# Reshaping an antibody Fv against a Motilimonas DUF6572 protein

The starting design was an antibody Fv set against a mostly helical surface of a DUF6572 domain-containing protein from Motilimonas.

Target: MSIEQIDQIDLISIDQANETLVLTILDTLPWDDEDVHLFALQCKINKYLDFIKTGEVYQAEPEAQGMRMAIELICKYRPHQAATEFLAKVETMLYDDTRVKFNYGPNLSTGYLDADS

Starting design: VH: EVQLQESGPSLVKPSQTLSLTCSVTGDSVTSRMWSWIRKFPGNKLEYMGYILVNGATNYHPSLKSRISITRDTSKNQHYLQLSSVTTEDTATYYCANIFGRYWGEGTLVTVSA VL: DIVLTQSPATLSVTPGDSVSLSCRASQSVGVSLHWYQQKSHESPRLLIKYLSQSVSGIPSRFSGSGSGTDFTLSINSVETEDFGMYFCQQSYKDDLTFGGGTKLEIK

Computed backbone of the complex, before any changes:
Amino acid sequence: MSIEQIDQIDLISIDQANETLVLTILDTLPWDDEDVHLFALQCKINKYLDFIKTGEVYQAEPEAQGMRMAIELICKYRPHQAATEFLAKVETMLYDDTRVKFNYGPNLSTGYLDADS
Amino acid sequence: EVQLQESGPSLVKPSQTLSLTCSVTGDSVTSRMWSWIRKFPGNKLEYMGYILVNGATNYHPSLKSRISITRDTSKNQHYLQLSSVTTEDTATYYCANIFGRYWGEGTLVTVSA
Amino acid sequence: DIVLTQSPATLSVTPGDSVSLSCRASQSVGVSLHWYQQKSHESPRLLIKYLSQSVSGIPSRFSGSGSGTDFTLSINSVETEDFGMYFCQQSYKDDLTFGGGTKLEIK
């Protein structure tokens, strides 16, 4: 499950108050210096964008017609500096290019967890 | 440290299947995403395809009908098979991880009658 | 199928010059644009990932920039070891593709 399943949408929800469809990425991987995590994440984000652009999102959630679109990344572990730089570029690029809002952070109930040594 | 080494034939006849092996040392073959890339005469590169950590594969559309990338965890190797080769498949073949932080030395494969 | 067009095809320079190599994508590739170098008789190596992120072991004279469909690799003060081929590569779509390459050669 999680980010390594780069061809799947993890969660779909509607924020009725803001008329926004929210597509959630669940990221359970620890952050390391290896490119595996960032590649999986960029592929997952791209899959989510294609899901919106092709209209598959409206087949999965017909109520989404006319709504704003957002992608939320829920990270189990706190992103390191290189990851936060990547995520900041993703946020800016997605909004500028597609008007899709991008946010990331921990599960609000638990916060970020520590990777065990 | 991670090291990659290609092995296989240097000469293959048209219509045959090209089979190459990439031997991985210094890391587990299941811990990374692995790719095959080839360089044609004329210095053009083609990203042939890759295998993900979960075993799923993605291939260049022009190759989808005749390419296979697989791995063997017990031997710590990953493989390229390219069927129905023609002289246009003559190239230097490289194995690498997904972004090419680690590369093999490359192996020239000539397809000739 | 995303086409990456690199220009110029060949760039002749004197060591010490600063240069810029262009890569243009047929459609937006988001942040998923990378740069590689290949010298004669060597395997390719990654120079820049995700537009502008540095790669360990790559000299700081290499930098990347761009957005949308227009991307640039900059080399500040070319050294004799920098001559060779340079490729951009996108990972936005599942079928990863390279540009046609730019040859950097001594004048």
């Amino acid at each position: 499950m999680s980010i390594e399943q780069i061809d799947q949408i993890d969660l779909i929800s509607i924020d009725q108050a803001n008329e926004t469809l929210v597509l959630t990425i669940l990221d359970t991987l620890p952050w390391d210096d290896e490119d595996v995590h960032l590649f999986a994440l960029q592929c997952k984000i791209n899959k989510y964008l294609d899901f919106i652009k092709t209209g598959e999102v409206y087949q999965a959630e017909p109520e989404a017609q006319g709504m704003r679109m957002a992608i939320e990344l829920i990270c189990k572990y706190r992103p390191h500096q290189a990851a936060t730089e990547f995520l900041a570029k993703v946020e800016t690029m997605l909004y500028d290019d597609t008007r899709v809002k991008f946010n990331y952070g921990p599960n609000l109930s638990t916060g970020y967890l520590d990777a065990d040594s | 440290e991670v090291q990659l080494q290609e092995s296989g034939p240097s000469l293959v006849k048209p219509s045959q299947t090209l089979s190459l092996t990439c031997s991985v040392t210094g890391d587990s073959v299941t811990s990374r995403m692995w790719s095959w890339i080839r360089k044609f005469p004329g210095n053009k590169l083609e990203y042939m395809g890759y295998i993900l950590v979960n075993g799923a594969t993605n291939y260049h559309p022009s190759l989808k009908s005749r390419i296979s990338i697989t791995r063997d965890t017990s031997k710590n190797q990953h493989y390229l098979q390219l069927s129905s080769v023609t002289t246009e498949d003559t190239a230097t073949y490289y194995c690498a991880n997904i972004f090419g932080r680690y590369w093999g030395e490359g192996t020239l494969v000539t397809v000739s009658a | 199928d995303i086409v990456l067009t690199q220009s110029p095809a060949t760039l002749s320079v004197t060591p010490g010059d600063s240069v810029s190599l262009s890569c243009r994508a047929s459609q937006s590739v988001g942040v998923s644009l990378h740069w590689y170098q290949q010298k004669s008789h060597e395997s390719p190596r990654l120079l820049i990932k995700y537009l502008s992120q540095s790669v360990s072991g790559i000299p700081s004279r290499f930098s990347g920039s761009g957005s949308g469909t227009d991307f640039t690799l900059s080399i500040n003060s070319v050294e004799t070891e920098d001559f060779g081929m340079y490729f951009c590569q996108q990972s936005y779509k599942d079928d990863l593709t390279f540009g046609g390459g730019t040859k950097l050669e001594i004048k």

Numbering is sequential along each chain rather than by an antibody scheme. All structures and binding effects here were computed from predicted models, and none was measured.

The heavy chain gathered around target Phe39, using Met33, Tyr50, Ile98 and Phe99. Light Ser32, Ser91 and Tyr92 made hydrogen bonds along the same helix, at target Gln42, Asn46 and Lys53, while light Val31 and Tyr50 reached target Phe86 on another helix. Salt bridges tied heavy Arg32, light Lys49 and light Lys93 to target Glu34, Asp35 and Asp50, respectively. Each mutant was compared with its parent, the best design up to that point.

## 1. Light V31H

Light V31H was flagged for a large predicted loss of affinity. The valine, in CDR-L1, had nestled against target Phe86, Lys89, Val90 and Met93, and the mutant could not be placed with confidence. A bulkier, polar imidazole probably suited this greasy patch poorly.

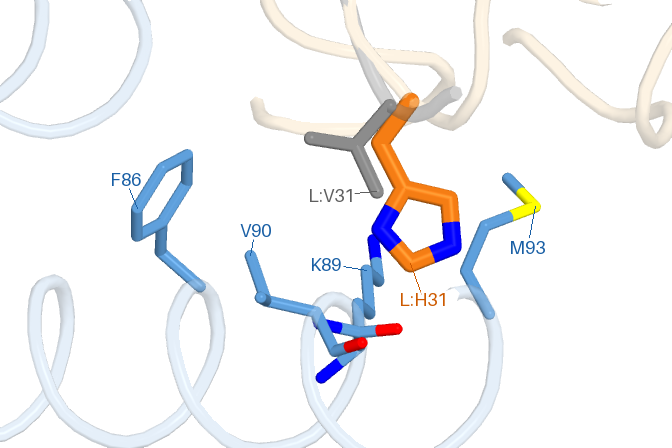
Light V31H overlaid on the parent's pose by target Phe86, Lys89, Val90 and Met93, with the old side chain gray, the new orange and the target blue. Here and below, any dashes link polar atoms that lie close in one sampled model; the text counts only contacts that most of the models share.

## 2. Heavy S31G, light S32T and S91R

In a word, the prediction for heavy S31G with light S32T and S91R was worse, and by a long way. Heavy Ser31 had only grazed target Val36, but both light serines had hydrogen-bonded to target Gln42. No reliable pose emerged. Crowding around that glutamine was plausible, though no single substitution could be blamed.

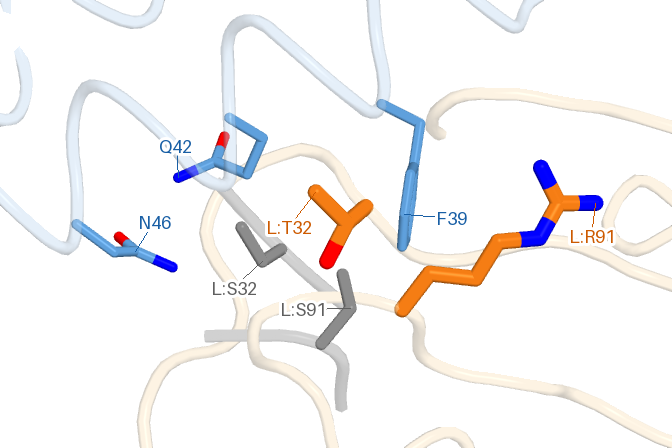
Light S91R and S32T beside target Phe39, Gln42 and Asn46.

## 3. Light S52N

Set against the parent, light S52N was a weaker predicted binder. The CDR-L2 serine had hydrogen-bonded to target Lys89. Asparagine can accept such a bond too, but its longer reach may have spoiled the geometry; the pose was too uncertain to tell.

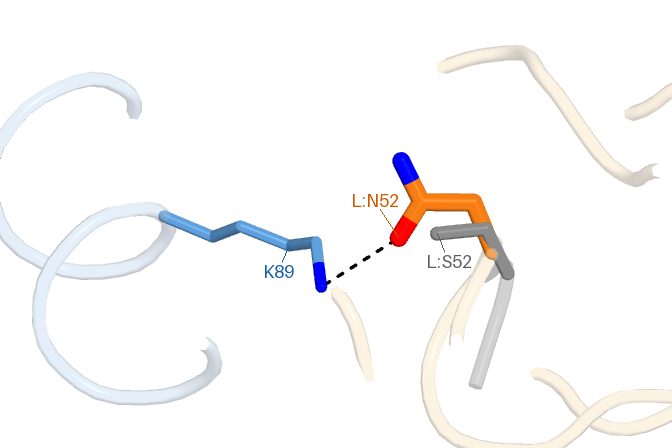
Light S52N beside target Lys89.

## 4. Light L96Y

There was reason to expect stronger binding from light L96Y. The CDR-L3 leucine had made no consistent contact, and tyrosine only brushed target Phe39 and Gln42, so the benefit may have been indirect. Heavy Leu52 and Phe99 picked up target Phe39 and Val36, respectively, and light Ser32 gained a hydrogen bond to target Asn46. Some contacts lapsed, including the heavy Arg32 salt bridge. This mutant became the parent.

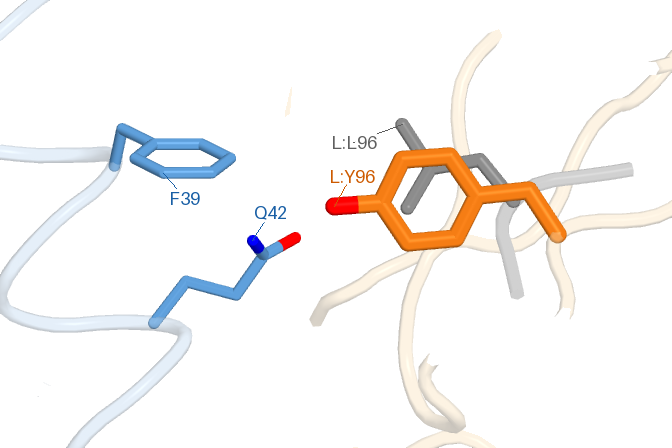
Light L96Y beside target Phe39 and Gln42.

## 5. Light Y50I, S52K and Y96F

Light Y50I, S52K and Y96F together rendered the Fv less potent in the model. Ile50 kept target Leu38 and Phe86 but lost Gln42, as did Phe96 its faint touch on that glutamine. Light Lys52 lay against target Lys89, pairing like charges. Either effect might have outweighed new heavy-chain contacts at target Asp35 and Val36.

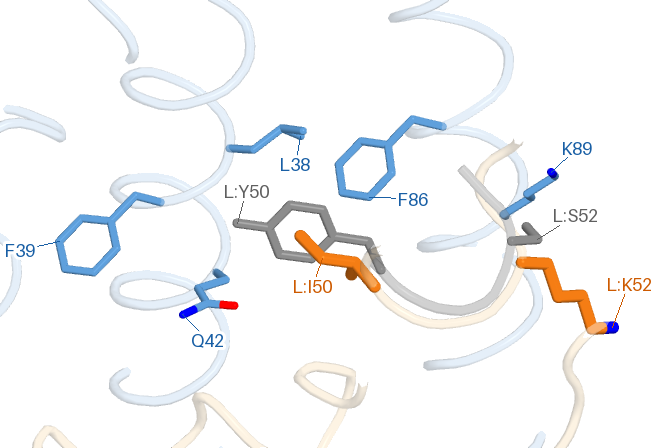
Light Y50I and S52K among target Leu38, Phe39, Gln42, Phe86 and Lys89.

## 6. Light V31L

With light V31L, the Fv was predicted to bind less readily. Leucine met the same target residues as valine, Phe86, Val90 and Met93, so the contacts did not explain the drop. Taken with the histidine result, it suggested little room for a larger side chain.

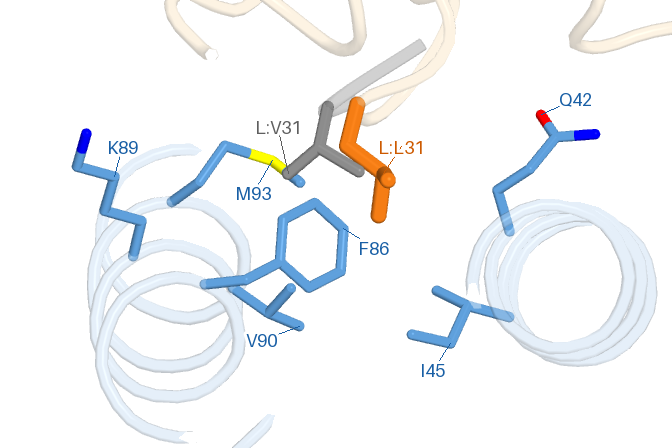
Light V31L beside target Phe86, Val90, Met93 and their neighbors.

## 7. Light Y50F, S91M and Y92D

Light Y50F, S91M and Y92D raised a flag for a steep fall in computed affinity. Phe50 lost target Gln42, and Met91 reached target Phe39 but held Gln42 only through its backbone. Asp92 still hydrogen-bonded to target Asn46, yet gave up the tyrosine's packing there and its bond to target Asp50, which a carboxylate would tend to repel. The damage may have been shared.

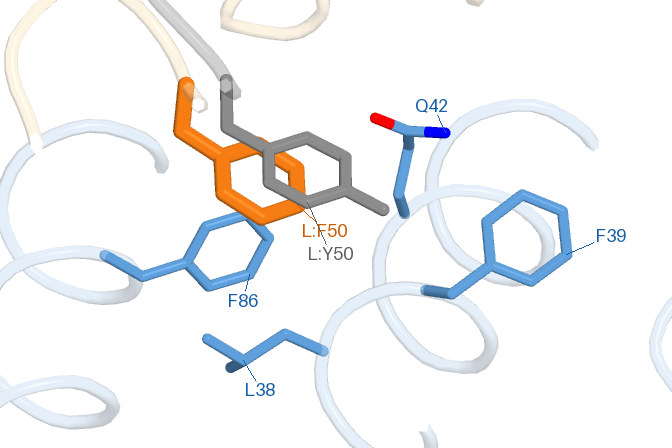
Light Y50F beside target Leu38, Phe39, Gln42 and Phe86.

## 8. Heavy I98H, light L51V and Q53N

The one-word forecast for heavy I98H with light L51V and Q53N was worse. Heavy His98 still lay on target Phe39, and light position 51 made no lasting contact with either side chain. Light Gln53 had rested on target Phe86, whereas the shorter asparagine only skimmed it and Ala82. That lost reach was one possible cause.

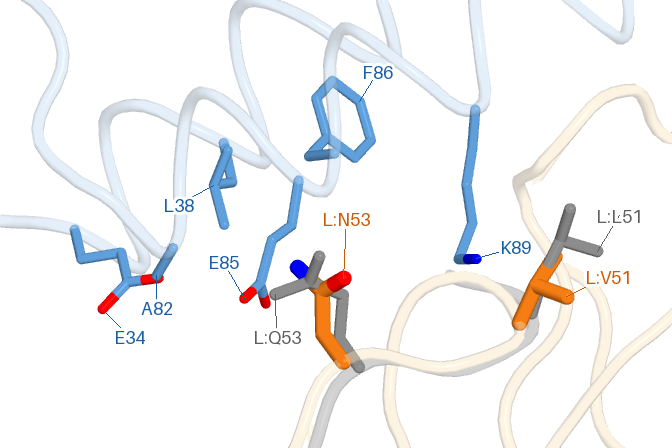
Light Q53N and L51V near target Ala82, Phe86 and Lys89.

## 9. Heavy I98L, light V31H and K93N

The mutant carrying heavy I98L with light V31H and K93N was modelled as a far weaker binder than the parent. It had no dependable pose. Heavy Ile98 had contacted target Phe39, and light Lys93 had paired with target Asp50, but V31H had already caused a similar collapse alone and could have sufficed here.

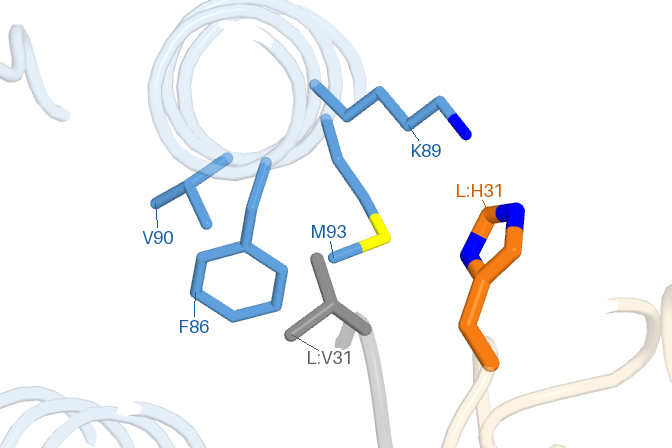
Light V31H beside target Phe86, Lys89, Val90 and Met93.

## 10. Heavy R32K and I98S, light Y50M

Heavy R32K and I98S with light Y50M were expected to strengthen binding. Heavy Lys32 formed a salt bridge to target Asp33, where the arginine had lacked a regular partner. Heavy Ser98 traded target Phe39 for Asp35, a natural neighbor for a small polar residue. Light Met50 released target Leu38 but kept Gln42 and Phe86.

In CDR-H2, heavy Tyr50 regained target Phe39, Leu52 met target Ile6, and Asn54 hydrogen-bonded to the backbone of target Glu4. The Fv seemed to have resettled, although credit could not be apportioned from this mutant. All three substitutions were carried forward.

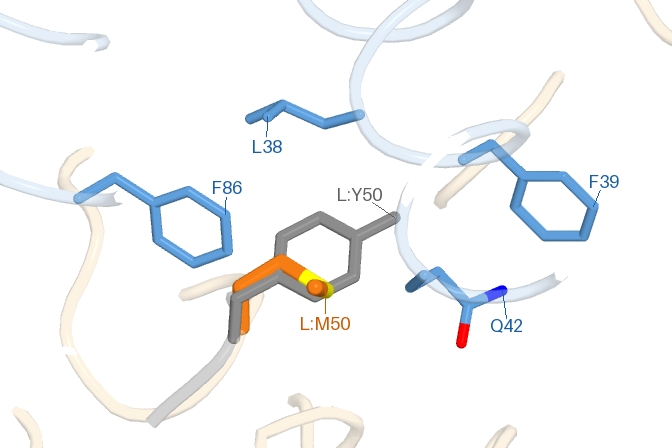
Light Y50M beside target Leu38, Phe39, Gln42 and Phe86.

## 11. Heavy V53A and F99Y, light K93R

Heavy V53A and F99Y with light K93R made the Fv much less potent by prediction. Heavy Ala53 no longer reached target Val36. Heavy Tyr99 kept target Asp35 and Phe39 but exchanged Leu38 and Gln42 for Val36, perhaps shifting to accommodate its hydroxyl. Light Arg93 gained a salt bridge to target Asp50, evidently too little to offset the looser heavy-chain fit.

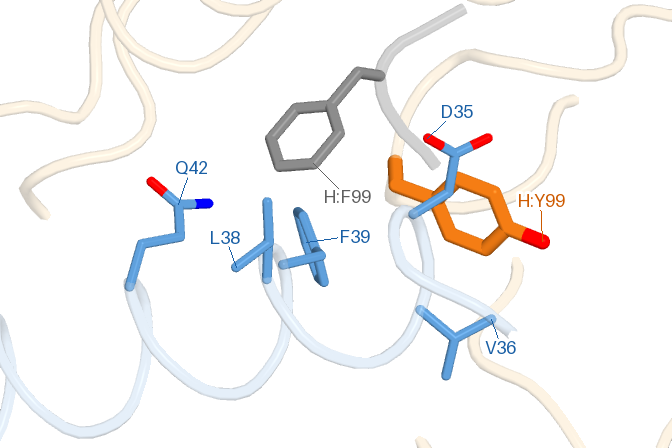
Heavy F99Y among target Asp35, Val36, Leu38, Phe39 and Gln42.

## 12. Light S91E

Carrying light S91E, the Fv was expected to bind far less readily. The CDR-L3 serine had hydrogen-bonded to target Gln42 and, through a backbone bond, to Asn46. The mutant's placement was unresolved. Since neutral and basic replacements had also appeared in poor mutants, size seemed a likelier common problem than charge.

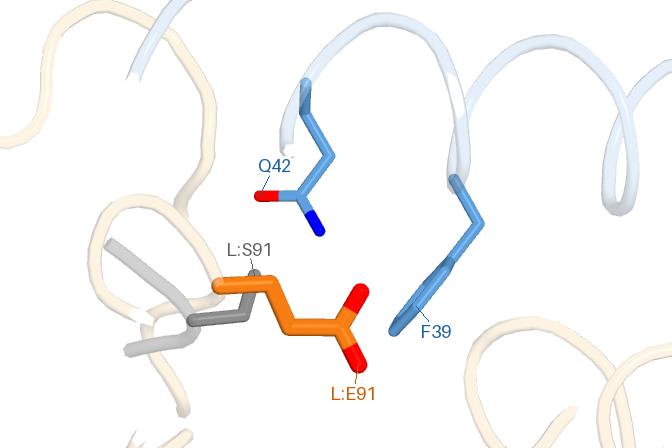
Light S91E overlaid on the parent's pose beside target Phe39 and Gln42.

## 13. Heavy N54K, light S32K and S91N

Heavy N54K with light S32K and S91N drew a flag for a major predicted affinity loss. No convincing pose was found. Each replaced a hydrogen-bonding residue with a larger one: heavy Asn54 had held the target Glu4 backbone, and the light serines had held target Gln42 and Asn46. Their separate costs remained unknown.

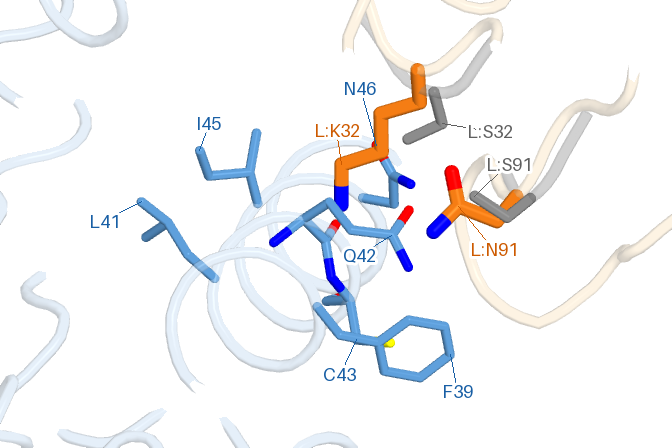
Light S32K and S91N overlaid on the parent's pose near target Phe39, Gln42 and Asn46.

## 14. Heavy K32R, light S52Q and Y92H

Summed up briefly, heavy K32R with light S52Q and Y92H was computed to be much worse. Heavy Arg32 lost the salt bridge to target Asp33, and light Gln52 touched target Lys89 without the serine's hydrogen bond. Light His92 added hydrogen bonds to target Asn46 and Asp50, but these apparently could not compensate, and the heavy chain also let go of target Glu4.

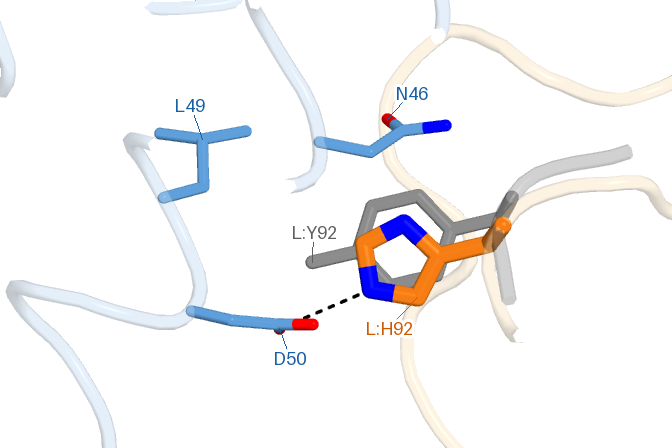
Light Y92H beside target Asn46, Leu49 and Asp50.

## 15. Heavy S98T and F99N, light K93H

Relative to the parent, heavy S98T and F99N with light K93H gave a much weaker predicted binder. The model could not settle on a pose. Heavy Ser98 had sat against target Asp35, and light Lys93 had scarcely reached target Asp50. My main suspect was the loss of heavy Phe99, whose ring had spanned target Asp35, Leu38, Phe39 and Gln42, though it was not tested alone.

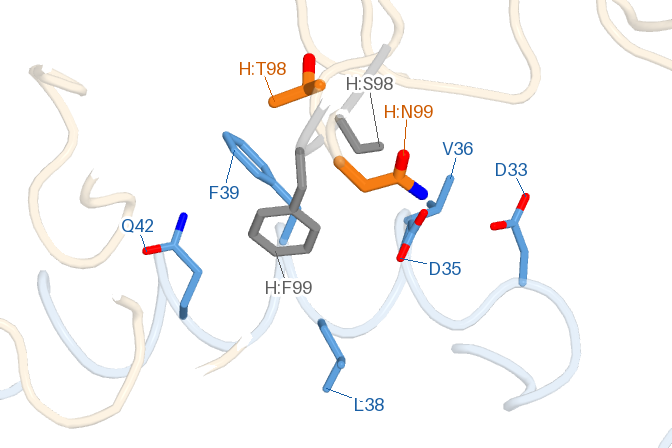
Heavy F99N and S98T overlaid on the parent's pose near target Asp35, Leu38, Phe39 and Gln42.

## 16. Light G30A, Q53E and K93G

The model gave reason to expect tighter binding from light G30A, Q53E and K93G. Glu53 preserved the glutamine's length and its contact with target Phe86 while adding a salt bridge to target Lys89. Ala30 lightly brushed target Asn46, Leu49, Leu94 and Asp97, where glycine had grazed Met93. Gly93 gave up a marginal contact with target Asp50, against which light Tyr92 now rested. The new charge pair was an attractive but unproven explanation, and this mutant became the parent.

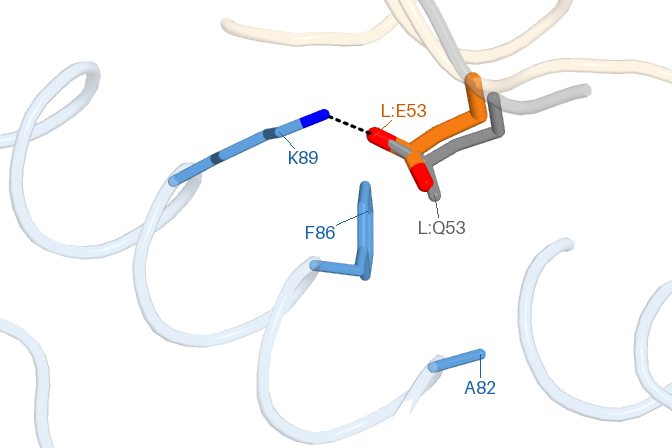
Light Q53E beside target Ala82, Phe86 and Lys89.

## 17. Light Y92F

Light Y92F lowered the Fv's predicted potency. Phenylalanine stayed on target Asn46 but lost both the packing and the hydrogen bond at target Asp50. Since only the hydroxyl had been removed, it probably anchored the ring to that carboxylate.

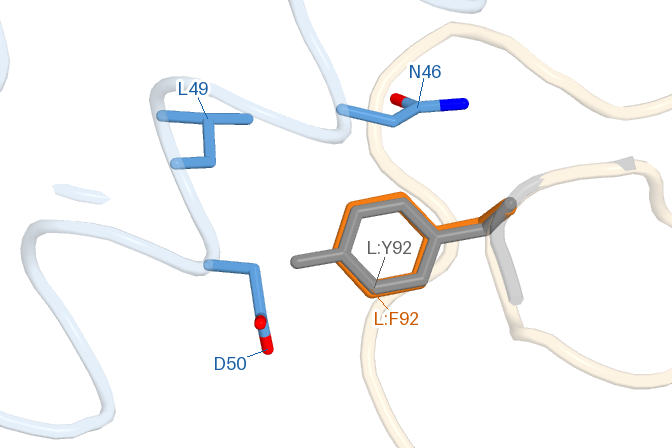
Light Y92F beside target Asn46, Leu49 and Asp50.

## 18. Light M50Y

With light M50Y, the Fv was computed to bind much less readily. Tyrosine recovered target Leu38 and kept Gln42 and Phe86, but heavy Asn54, Ser98 and Phe99 lost target Glu4, Asp35 and Gln42, respectively. This lone reversion showed that methionine mattered in this background, perhaps because its flexible, unbranched chain let the heavy loops seat.

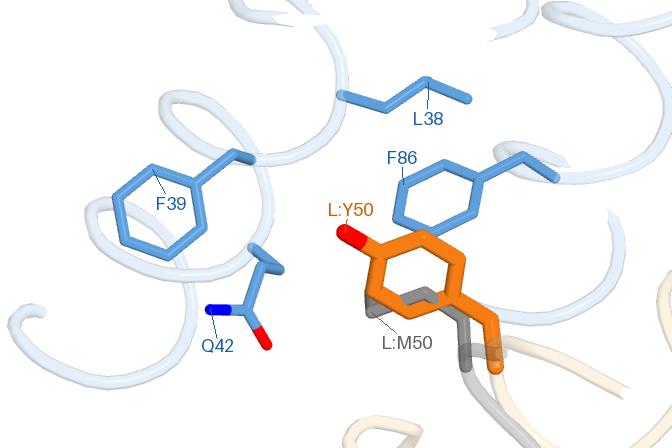
Light M50Y beside target Leu38, Phe39, Gln42 and Phe86.

## The best design and what the target wants

Mutant 16 was the best overall, predicted to bind far better than the start and with a confidently modelled interface. It carried heavy R32K and I98S, and light G30A, Y50M, Q53E, K93G and L96Y.

Final design: VH: EVQLQESGPSLVKPSQTLSLTCSVTGDSVTSKMWSWIRKFPGNKLEYMGYILVNGATNYHPSLKSRISITRDTSKNQHYLQLSSVTTEDTATYYCANSFGRYWGEGTLVTVSA VL: DIVLTQSPATLSVTPGDSVSLSCRASQSVAVSLHWYQQKSHESPRLLIKMLSESVSGIPSRFSGSGSGTDFTLSINSVETEDFGMYFCQQSYGDDYTFGGGTKLEIK

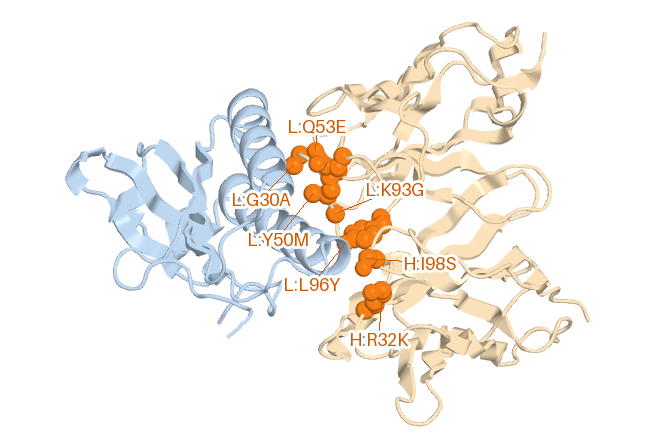
The final complex, with the target pale blue, the binder pale orange and side chains differing from the start as orange spheres.

The predictions favored a hydrophobic cover for target Phe39, supplied by heavy Met33, Tyr50 and Phe99 and light Tyr96. Beside it, target Gln42 and Asn46 were best served by small hydrogen-bonding serines at light 32 and 91. Single substitutions supported compact valine at light 31, serine at light 52, flexible methionine at light 50, and a tyrosine at light 92 whose hydroxyl reached target Asp50.

Around the rim, the favored design matched charges: heavy Lys32 to target Asp33, heavy Arg101 and light Lys49 to target Asp35, and light Glu53 to target Lys89. The evidence for the new pairs came only from combined substitutions, and the lysine at light 93 was dispensable.

The predictions argued against enlarging light 31 or 91, restoring tyrosine at light 50, or removing the light Tyr92 hydroxyl and, less directly, against replacing light Ser32 or heavy Phe99. An added local contact was a poor bargain when the heavy chain lost its seat elsewhere.